Scientist: The site's most distinctive residue is an arginine on a helix, held by both a salt bridge and a backbone hydrogen bond from an antibody's light chain. The target is UDP-glucose 4-epimerase from Trinickia, possibly just one domain, and the binder is an Fv.

Target sequence: MALSGSIEGPGWHVSAHTASAPDGYACTVRVAHSGACGEFEHEFKHAVRHRVEREALLAALREGMMWIDHKMAQGFDF

Starting design: VH: QVQLVQSGAEVKKPGSSVKVSCKASGGSYRFFIYEYSWVRQAPGQGLEWMGGIFIVLRLTNYAQKFQGRVTITADESTSTAYMELSSLRSEDTAVYYCARDAGKGALGVWGQGTTVTVSS VL: DIQMTQSPSSVSTSVGDRVTITCRASQDIYDVLAWYQQKPGKAPKLLIYDADELDSGVPSRFSGSGSGTDFTLTISTLQPEDFATYYCQQSLSDNPTFGGGTKVDIK

Here is the predicted structure of the unmutated complex.
């Protein structure tokens, strides 16, 4: 009973999946990047709880994308 | 600072169809991780939600009133959402807006509106 | 569908007045409610989301309150640019319906 979504690009991946919680939906985000300097992978909980499951998923994916964009701007290192 | 730019005004005959475009540009990178909604407003009337698309989920939802007459699509390569309304009647004369969520289930960015006039 | 009932449908008021607009949902929508301002010939503008959170750049004279079924938009000291029509919208359901609107006019 979960929504999942993923986005891929050159050398990177963002995915998220929802889970039911007492007052809404929680979402887990996974980000991954590989490049010339190695590979990076990170998983975290989306900080904000949402009443609407699809909004939780979209917000989580956007947070994952912000993570990737931030790392790309810094020139990913391990 | 994302902008939604809609196609121009249309004059249509009853029984025909109209397809309105909504191109996202600027600001946010990722057209497909947002929800895009279509909202219309007849002259002197309130706002009426017609439907929306969740591109990453490949999910469209339509208000029951428009089910069967409205089709909402998106083209990721051009960052453009579309709304097509068929079997037009004079009651469909309205301004049609596209809008994007603010990340909190609310429509934070709006297009300029497209006037569709249905007359014989 | 969740029906949203706004009241009043219009109000005549003066610059400097406190204006209160209410919105009632036909069922519990928690805090999943937004408020919009629309001026003639313009697209709506988001003011408040999640019942009481101001959107970026919205003046602090605007505030929202409520949860469950009853919600209020308040303009503490009306300015000339606040004469407009205001709409609430629930987005809990797959059909995010608007209220009928409240026109705030100069007296």
């Amino acid at each position: 009973m979960a929504l999942s979504g993923s986005i891929e690009g050159p050398g990177w991946h963002v995915s998220a999946h929802t889970a039911s919680a007492p007052d809404g939906y929680a979402c887990t985000v996974r980000v991954a990047h590989s490049g010339a300097c190695g590979e990076f992978e990170h998983e975290f909980k989306h900080a904000v709880r949402h009443r609407v499951e699809r909004e939780a998923l979209l917000a989580a994916l956007r947070e994952g994308m912000m993570w990737i964009d931030h790392k790309m701007a810094q020139g990913f290192d391990f | 600072q994302v902008q939604l730019v809609q196609s121009g005004a249309e004059v249509k005959k009853p029984g025909s169809s109209v397809k309105v475009s909504c191109k996202a540009s600027g600001g946010s990178y990722r057209f497909f991780i947002y929800e895009y909604s279509w909202v219309r407003q007849a002259p002197g009337q309130g706002l009426e939600w017609m439907g929306g698309i969740f591109i990453v989920l490949r999910l469209t939802n339509y208000a029951q009133k428009f089910q069967g007459r409205v089709t909402i699509t998106a083209d990721e390569s051009t960052s453009t959402a579309y709304m097509e309304l068929s079997s037009l009647r004079s009651e469909d004369t309205a301004v049609y807006y596209c809008a994007r969520d603010a990340g909190k289930g609310a429509l934070g960015v709006w297009g300029q509106g497209t006037t569709v006039t249905v007359s014989s | 569908d969740i029906q949203m009932t706004q009241s009043p449908s219009s109000v005549s008021t003066s610059v400097g007045d406190r204006v209160t607009i209410t919105c009632r949902a036909s069922q519990d929508i928690y805090d999943v409610l937004a408020w919009y301002q629309q001026k003639p010939g313009k697209a709506p503008k988001l003011l408040i989301y999640d019942a009481d959170e101001l959107d970026s750049g919205v003046p602090s004279r605007f505030s929202g309150s409520g949860s469950g079924t009853d919600f209020t938009l308040t303009i503490s000291t009306l300015q000339p640019e606040d004469f407009a029509t205001y709409y609430c919208q629930q987005s809990l359901s797959d059909n995010p319906t608007f209220g009928g609107g409240t026109k705030v006019d100069i007296k």

Colleague: All the structures and binding effects we discuss come from computation, not from laboratory measurement. Numbering runs sequentially along each chain, with H: for heavy, L: for light and no prefix for the target.

That arginine is Arg54, held by L:Asp94 and L:Ser93. CDR-H2 covers Leu57, Leu58 and Leu61, CDR-H1 reaches Ile7, Arg62, Met65 and Asp69, and CDR-L1 meets Arg51. Each round is compared with the template, the best design so far.

Scientist: What does H:I33R + H:G105N do?

Colleague: It is predicted to bind far worse, with no reliable pose. In CDR-H1, H:Ile33 lies against Ile7 and Arg62 and hydrogen-bonds to Arg62 through its backbone. An arginine there would plausibly be repelled, though losing the flexible H:Gly105 near Glu55 could also matter.

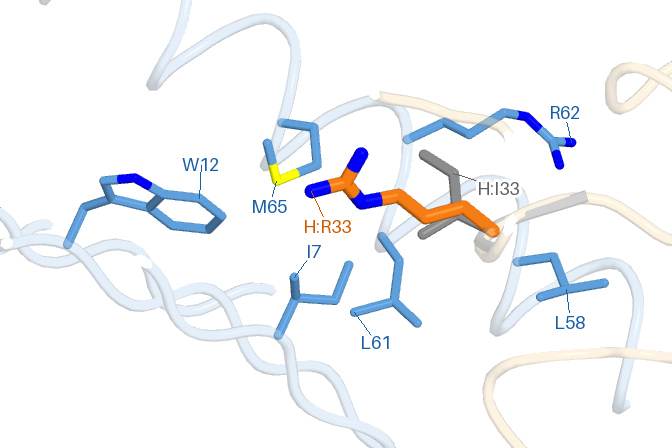
H:I33R is laid onto the template's pose among Ile7, Arg62 and Met65, with the old side chain gray, the new one orange and target residues blue. Dashes in these pictures mark polar contacts in a single prediction; the discussion ignores those that don't recur across predictions.

Scientist: And H:L57F + L:Y30G?

Colleague: Computed binding goes down sharply, and the placement becomes uncertain. H:Leu57 rests on the target's own Leu57, where a rigid ring may not fit. Glycine also removes the ring that L:Tyr30 lays against Arg51. Either could be responsible.

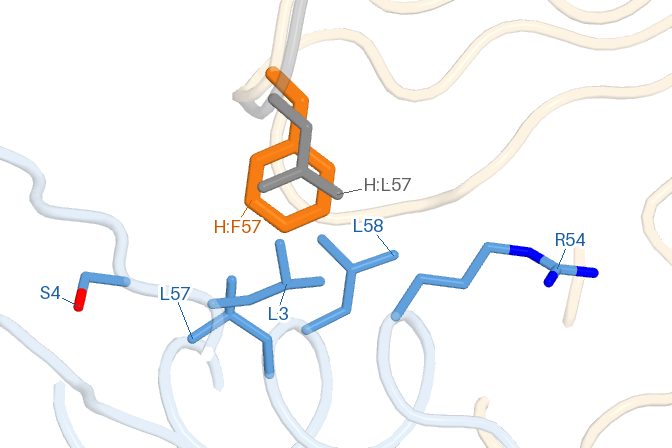
H:L57F is shown with Leu3, Arg54, Leu57 and Leu58.

Scientist: What about H:D101T + L:Y30W?

Colleague: Predicted affinity decreases greatly, again without a trustworthy pose. Tryptophan keeps an aromatic face for Arg51 but is bulkier than tyrosine. H:Asp101 only grazes Leu58, though its charge might support CDR-H3. Both losses involving L:Tyr30 suggest keeping it, but neither isolates it.

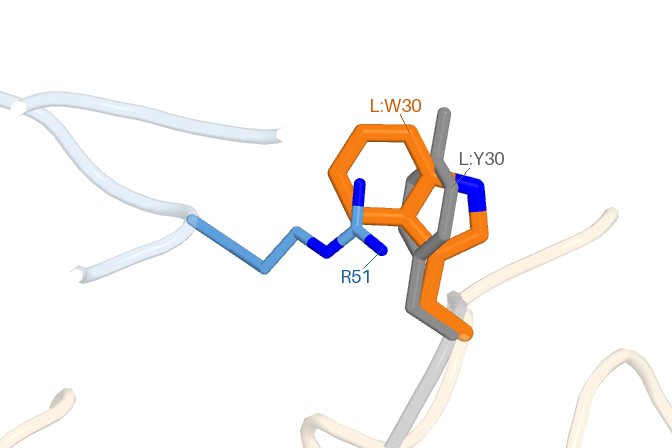
L:Y30W is overlaid on the template's pose beside Arg51.

Scientist: How does H:F32H + H:Y34W fare?

Colleague: It is predicted to bind about as well, so the template stays. Histidine takes over the phenylalanine's contact with Ile7, and tryptophan replaces tyrosine against Arg62. Both positions seem to accept a different ring.

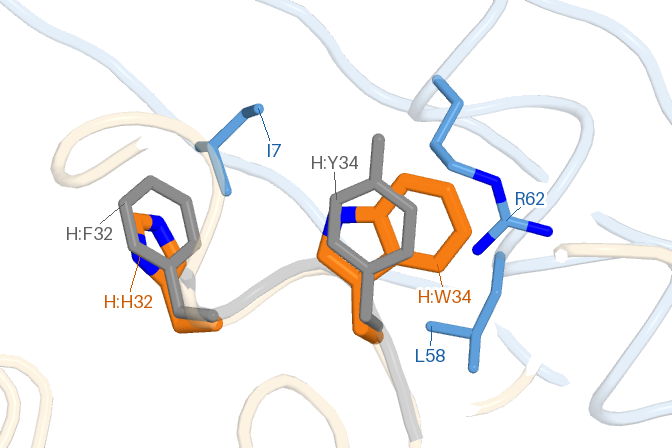
H:F32H and H:Y34W appear with Ile7, Leu58 and Arg62.

Scientist: And H:Y29K + H:Y34P?

Colleague: This is expected to be a much weaker binder, and no dependable pose emerges. H:Tyr29 has only a glancing contact with Asp69, while H:Tyr34 leans on Arg62. Proline removes that ring and constrains the backbone, perhaps disturbing the neighbouring hydrogen bond from H:Ile33.

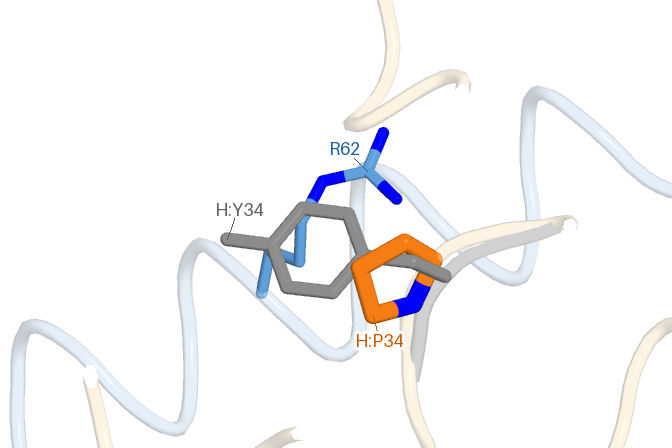
H:Y34P is superimposed on the template's pose near Arg62.

Scientist: What happens with H:I33P + H:F54W?

Colleague: The pair is expected to hurt, and its pose is unresolved. Proline could reshape the backbone that bonds to Arg62. In CDR-H2, H:Phe54 sits against Arg54 and Leu58, where tryptophan may be too large.

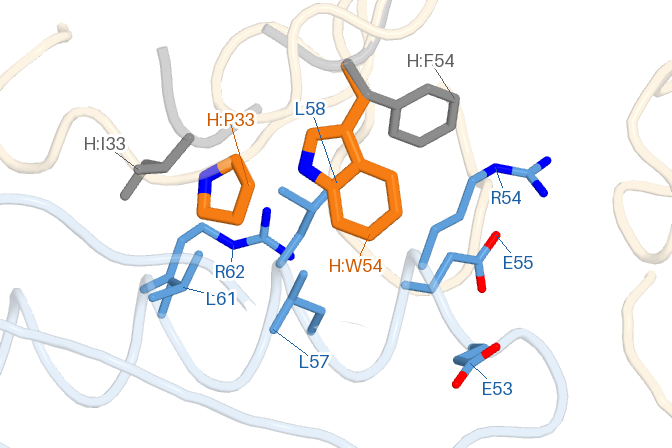
H:I33P and H:F54W are placed on the template's pose beside Arg54, Leu58, Leu61 and Arg62.

Scientist: What about H:R30N + L:V32Y?

Colleague: Computed binding is essentially unchanged, and neither change is kept. Asparagine gives up H:Arg30's salt bridge with Asp69 and its contact with Met65. Tyrosine keeps L:Val32's contact with Arg51 and adds Val52. The effects may cancel, or both may be small.

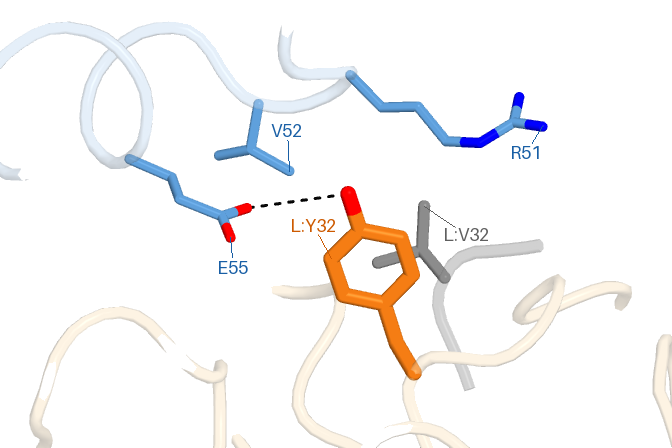
L:V32Y is shown with Arg51, Val52 and Glu55.

Scientist: And H:G103D + L:L92Y?

Colleague: It is predicted to bind better, and becomes the template. In CDR-L3, L:Leu92 only brushes Arg51 and Val52, whereas tyrosine settles against Arg51, and aromatic rings pair well with arginine's flat charged group. H:Asp103, like the glycine, hardly reaches Arg62, but brings a complementary charge nearby. Either may contribute.

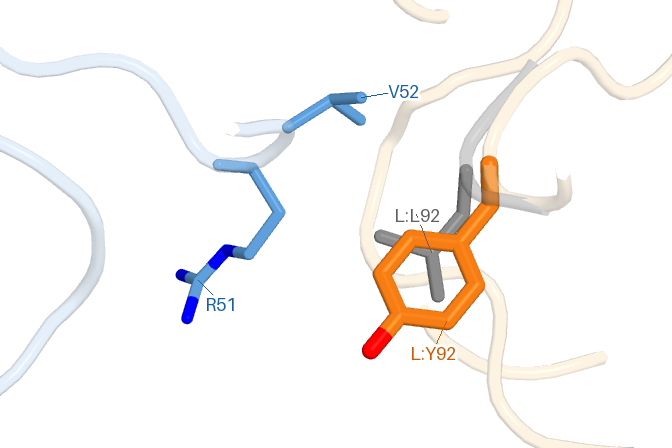
L:L92Y appears beside Arg51 and Val52.

Scientist: What does H:Y34L + L:V32L do?

Colleague: Predicted affinity decreases steeply, leaving no reliable pose. H:Tyr34 loses its ring beside Arg62, and L:Val32, now touching both Arg51 and Val52, becomes longer. Size alone is a poor explanation, since tyrosine fitted at L:32 earlier, so the cause is unclear.

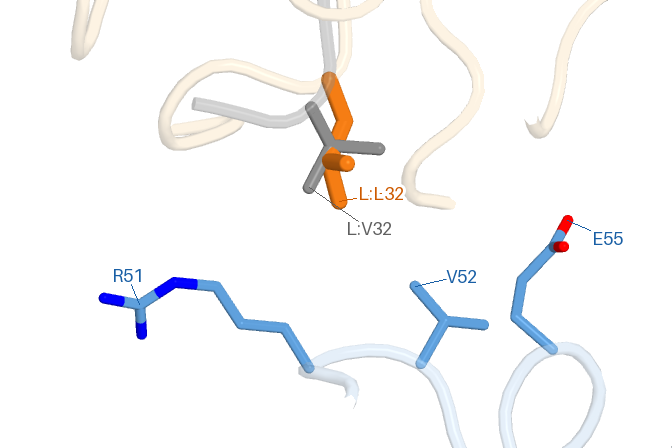
L:V32L is drawn with Arg51, Val52 and Glu55.

Scientist: How about H:K104A + L:N95P?

Colleague: It is expected to make little difference, so the template stands. Lysine and alanine both merely skim Glu55, and neither residue at L:95 engages the target consistently. L:Val32 loses its contact with Val52, apparently at little cost.

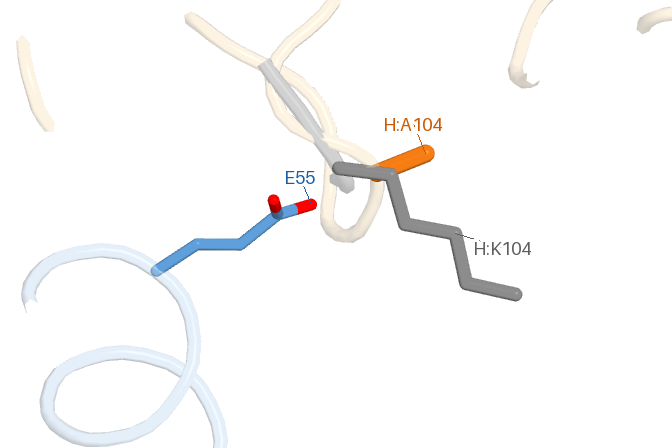
H:K104A is shown near Glu55.

Scientist: And H:F32W + L:V32W?

Colleague: Computed binding goes down a long way, and the complex cannot be placed with confidence. H:Phe32 lies on Ile7, and L:Val32 on Arg51 and Val52. Tryptophan's double ring may overcrowd one or both spots.

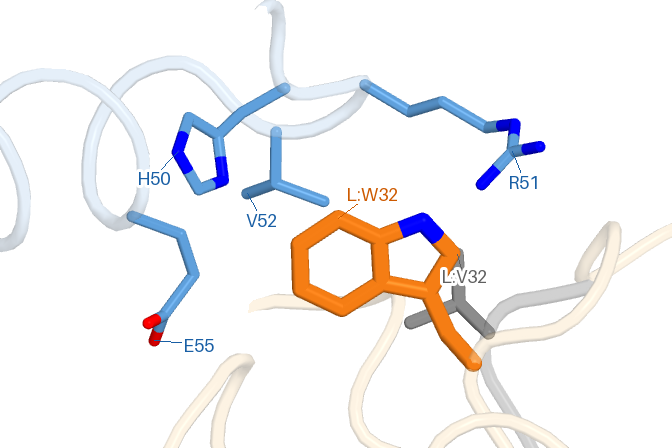
L:V32W appears with His50, Arg51, Val52 and Glu55.

Scientist: What about H:E35W + H:F54E?

Colleague: That is predicted to bind worse. H:Glu35 only grazes Leu58, while tryptophan reaches Arg54, and glutamate at H:54 keeps the phenylalanine's contacts with Arg54 and Leu58. The contacts alone don't explain the loss. Burying a charge against Leu58 could be costly, as could removing the acid at H:35.

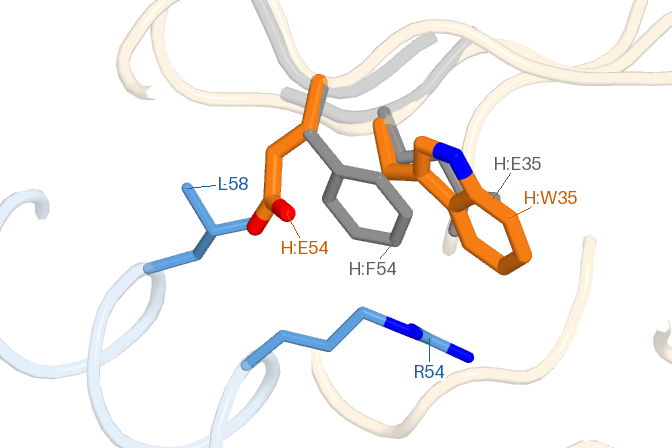
H:E35W and H:F54E are shown with Arg54 and Leu58.

Scientist: And H:I33L + L:P96F?

Colleague: Predicted affinity increases, and both changes enter the template. Leucine preserves the isoleucine's contacts, by now Ile7, Arg62 and Met65, along with the backbone hydrogen bond. L:Pro96 has no lasting contact, but phenylalanine lies against Arg54, and H:Leu57 also gains Leu3. The new ring is a plausible cause, though it isn't tested alone.

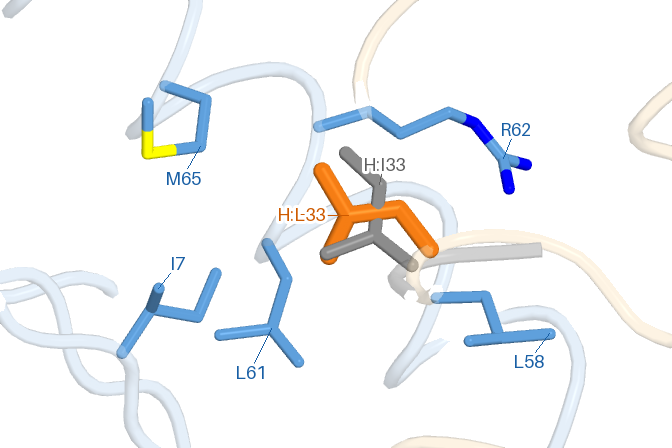
H:I33L is drawn among Ile7, Leu58, Leu61, Arg62 and Met65.

Scientist: What happens with H:F32E + H:F54L?

Colleague: This is expected to be a stronger binder, and it becomes the template. Glutamate still touches Ile7, so that contact needs no ring. Leucine keeps Arg54 and Leu58 but drops the contact phenylalanine has with Leu57. With nothing new at either position, the reason is uncertain. Leucine may fit more comfortably, or extra negative charge may suit this arginine-rich site.

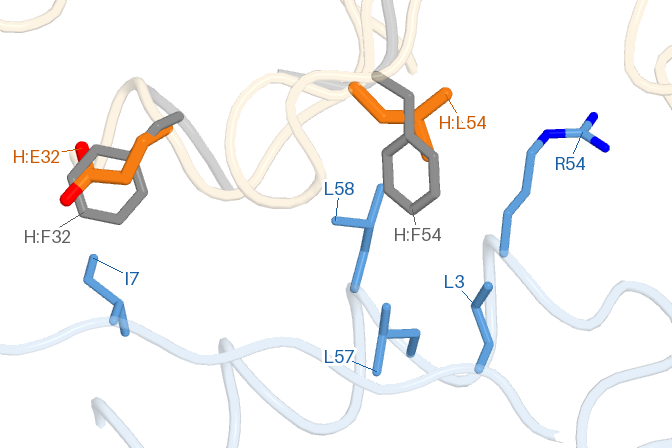
H:F32E and H:F54L appear with Ile7, Arg54, Leu57 and Leu58.

Scientist: How does H:L33Q + L:S91N fare?

Colleague: It is expected to hurt. Glutamine keeps the backbone bond to Arg62 but loses Leu61, which H:Leu33 reaches in this template. Asparagine retains L:Ser91's backbone bond to Arg54 and adds a hydrogen bond to Glu55.

Around Arg62, H:Tyr29 replaces H:Tyr34, and the salt bridge H:Asp103 now makes passes to H:Asp101. H:Val56 gains Ile7, while H:Leu54 loses Arg54. I suspect a polar side chain suits the greasy patch around H:33 poorly.

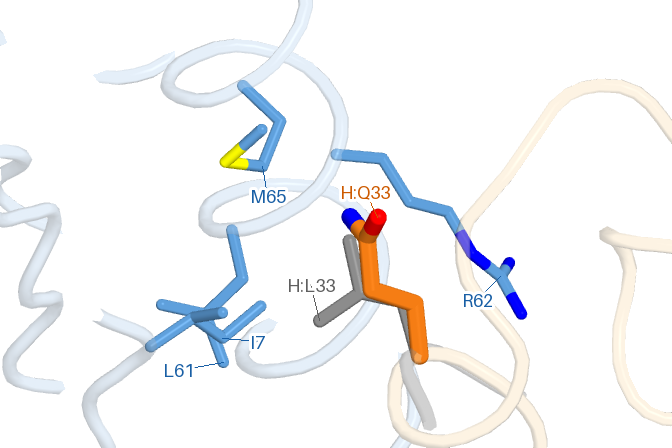
H:L33Q is shown with Ile7, Leu61, Arg62 and Met65.

Scientist: And H:R30K + H:Y34T?

Colleague: Predicted affinity stays about level, and the template is retained. Lysine loses the Asp69 salt bridge but lies along Ile7, Trp12 and Met65. Threonine largely lets go of Arg62, which picks up H:Tyr29 and a salt bridge from H:Asp101, though the positive H:Arg100 also comes close. H:Leu54 loses Arg54. So a ring at H:34 appears dispensable, perhaps because neighbours compensate.

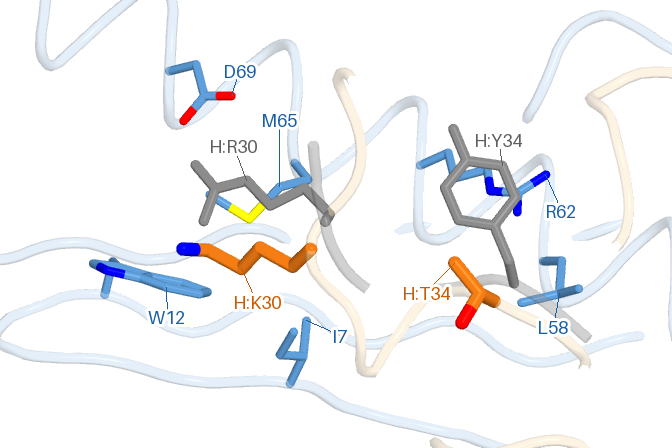
H:R30K and H:Y34T are drawn with Ile7, Trp12, Arg62, Met65 and Asp69.

Scientist: What about H:E32I + L:D31N?

Colleague: Computed binding hardly moves, so neither is adopted. Isoleucine touches Ile7 as glutamate does, L:31 stays without a regular partner, and H:Leu57 slips off Leu3. Two acids disappear at no evident cost, which weakens the idea that charge explains the gain from H:F32E + H:F54L.

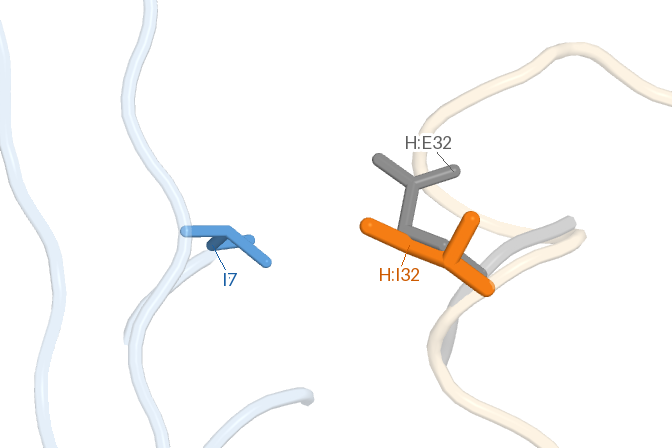
H:E32I is shown beside Ile7.

Scientist: And H:L54E + L:V32Y?

Colleague: It is predicted to bind much worse. Glutamate keeps the leucine's contacts and adds a salt bridge to Arg54. Tyrosine keeps the valine's contacts and hydrogen-bonds to Glu55 and the backbone of Arg51. H:Leu57 gains Arg54, and H:Lys104 meets Glu55.

However, H:Asp103 trades its Arg62 salt bridge for a position near the like-charged Glu55, L:Ser91 loses its bond to Arg54, and L:Tyr92 leaves Arg51. The new bonds seem to displace useful ones. Both variants with glutamate at H:54 lose ground, which hints that Leu58 prefers a nonpolar neighbour.

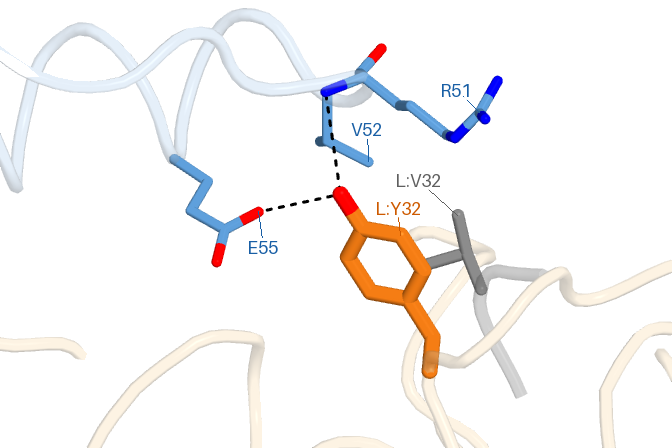
L:V32Y appears with Arg51, Val52 and Glu55.

Scientist: Which design comes out best overall?

Colleague: The one carrying H:F32E + H:I33L + H:F54L + H:G103D + L:L92Y + L:P96F. It is predicted to bind far better than the start, with a confidently modelled interface.

Final design: VH: QVQLVQSGAEVKKPGSSVKVSCKASGGSYRFELYEYSWVRQAPGQGLEWMGGILIVLRLTNYAQKFQGRVTITADESTSTAYMELSSLRSEDTAVYYCARDADKGALGVWGQGTTVTVSS VL: DIQMTQSPSSVSTSVGDRVTITCRASQDIYDVLAWYQQKPGKAPKLLIYDADELDSGVPSRFSGSGSGTDFTLTISTLQPEDFATYYCQQSYSDNFTFGGGTKVDIK

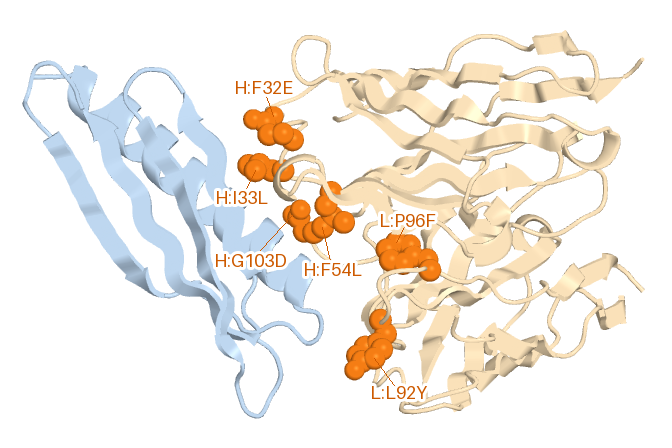
The whole final complex is shown with the target pale blue, the binder pale orange and the side chains that differ from the start as orange spheres.

Scientist: So what does this target want from a binder?

Colleague: The predictions favor surrounding its arginines with rings and acids. Arg54 takes salt bridges from H:Glu35 and L:Asp94, backbone hydrogen bonds from L:Ser91 and L:Ser93, and the ring of L:Phe96. Arg51 meets L:Tyr30, L:Tyr92 and the compact L:Val32. Arg62 pairs with H:Asp103, H:Tyr34 and the backbone of H:Leu33.

For the nonpolar stretch from Leu57 to Met65, they favor medium-sized aliphatic side chains: leucine at H:33, H:54 and H:57, and valine at H:56. There is more freedom at H:30, H:32 and H:34, and the Asp69 salt bridge appears optional.

Because the changes come in pairs, the cautions are inferences. The predictions disfavor polar or charged residues at H:33, glutamate at H:54, proline at H:33 or H:34, and replacing L:Tyr30. They also disfavor tryptophan at H:54 or at position 32 of both chains together, and new polar bonds that cost the existing hold on the three arginines.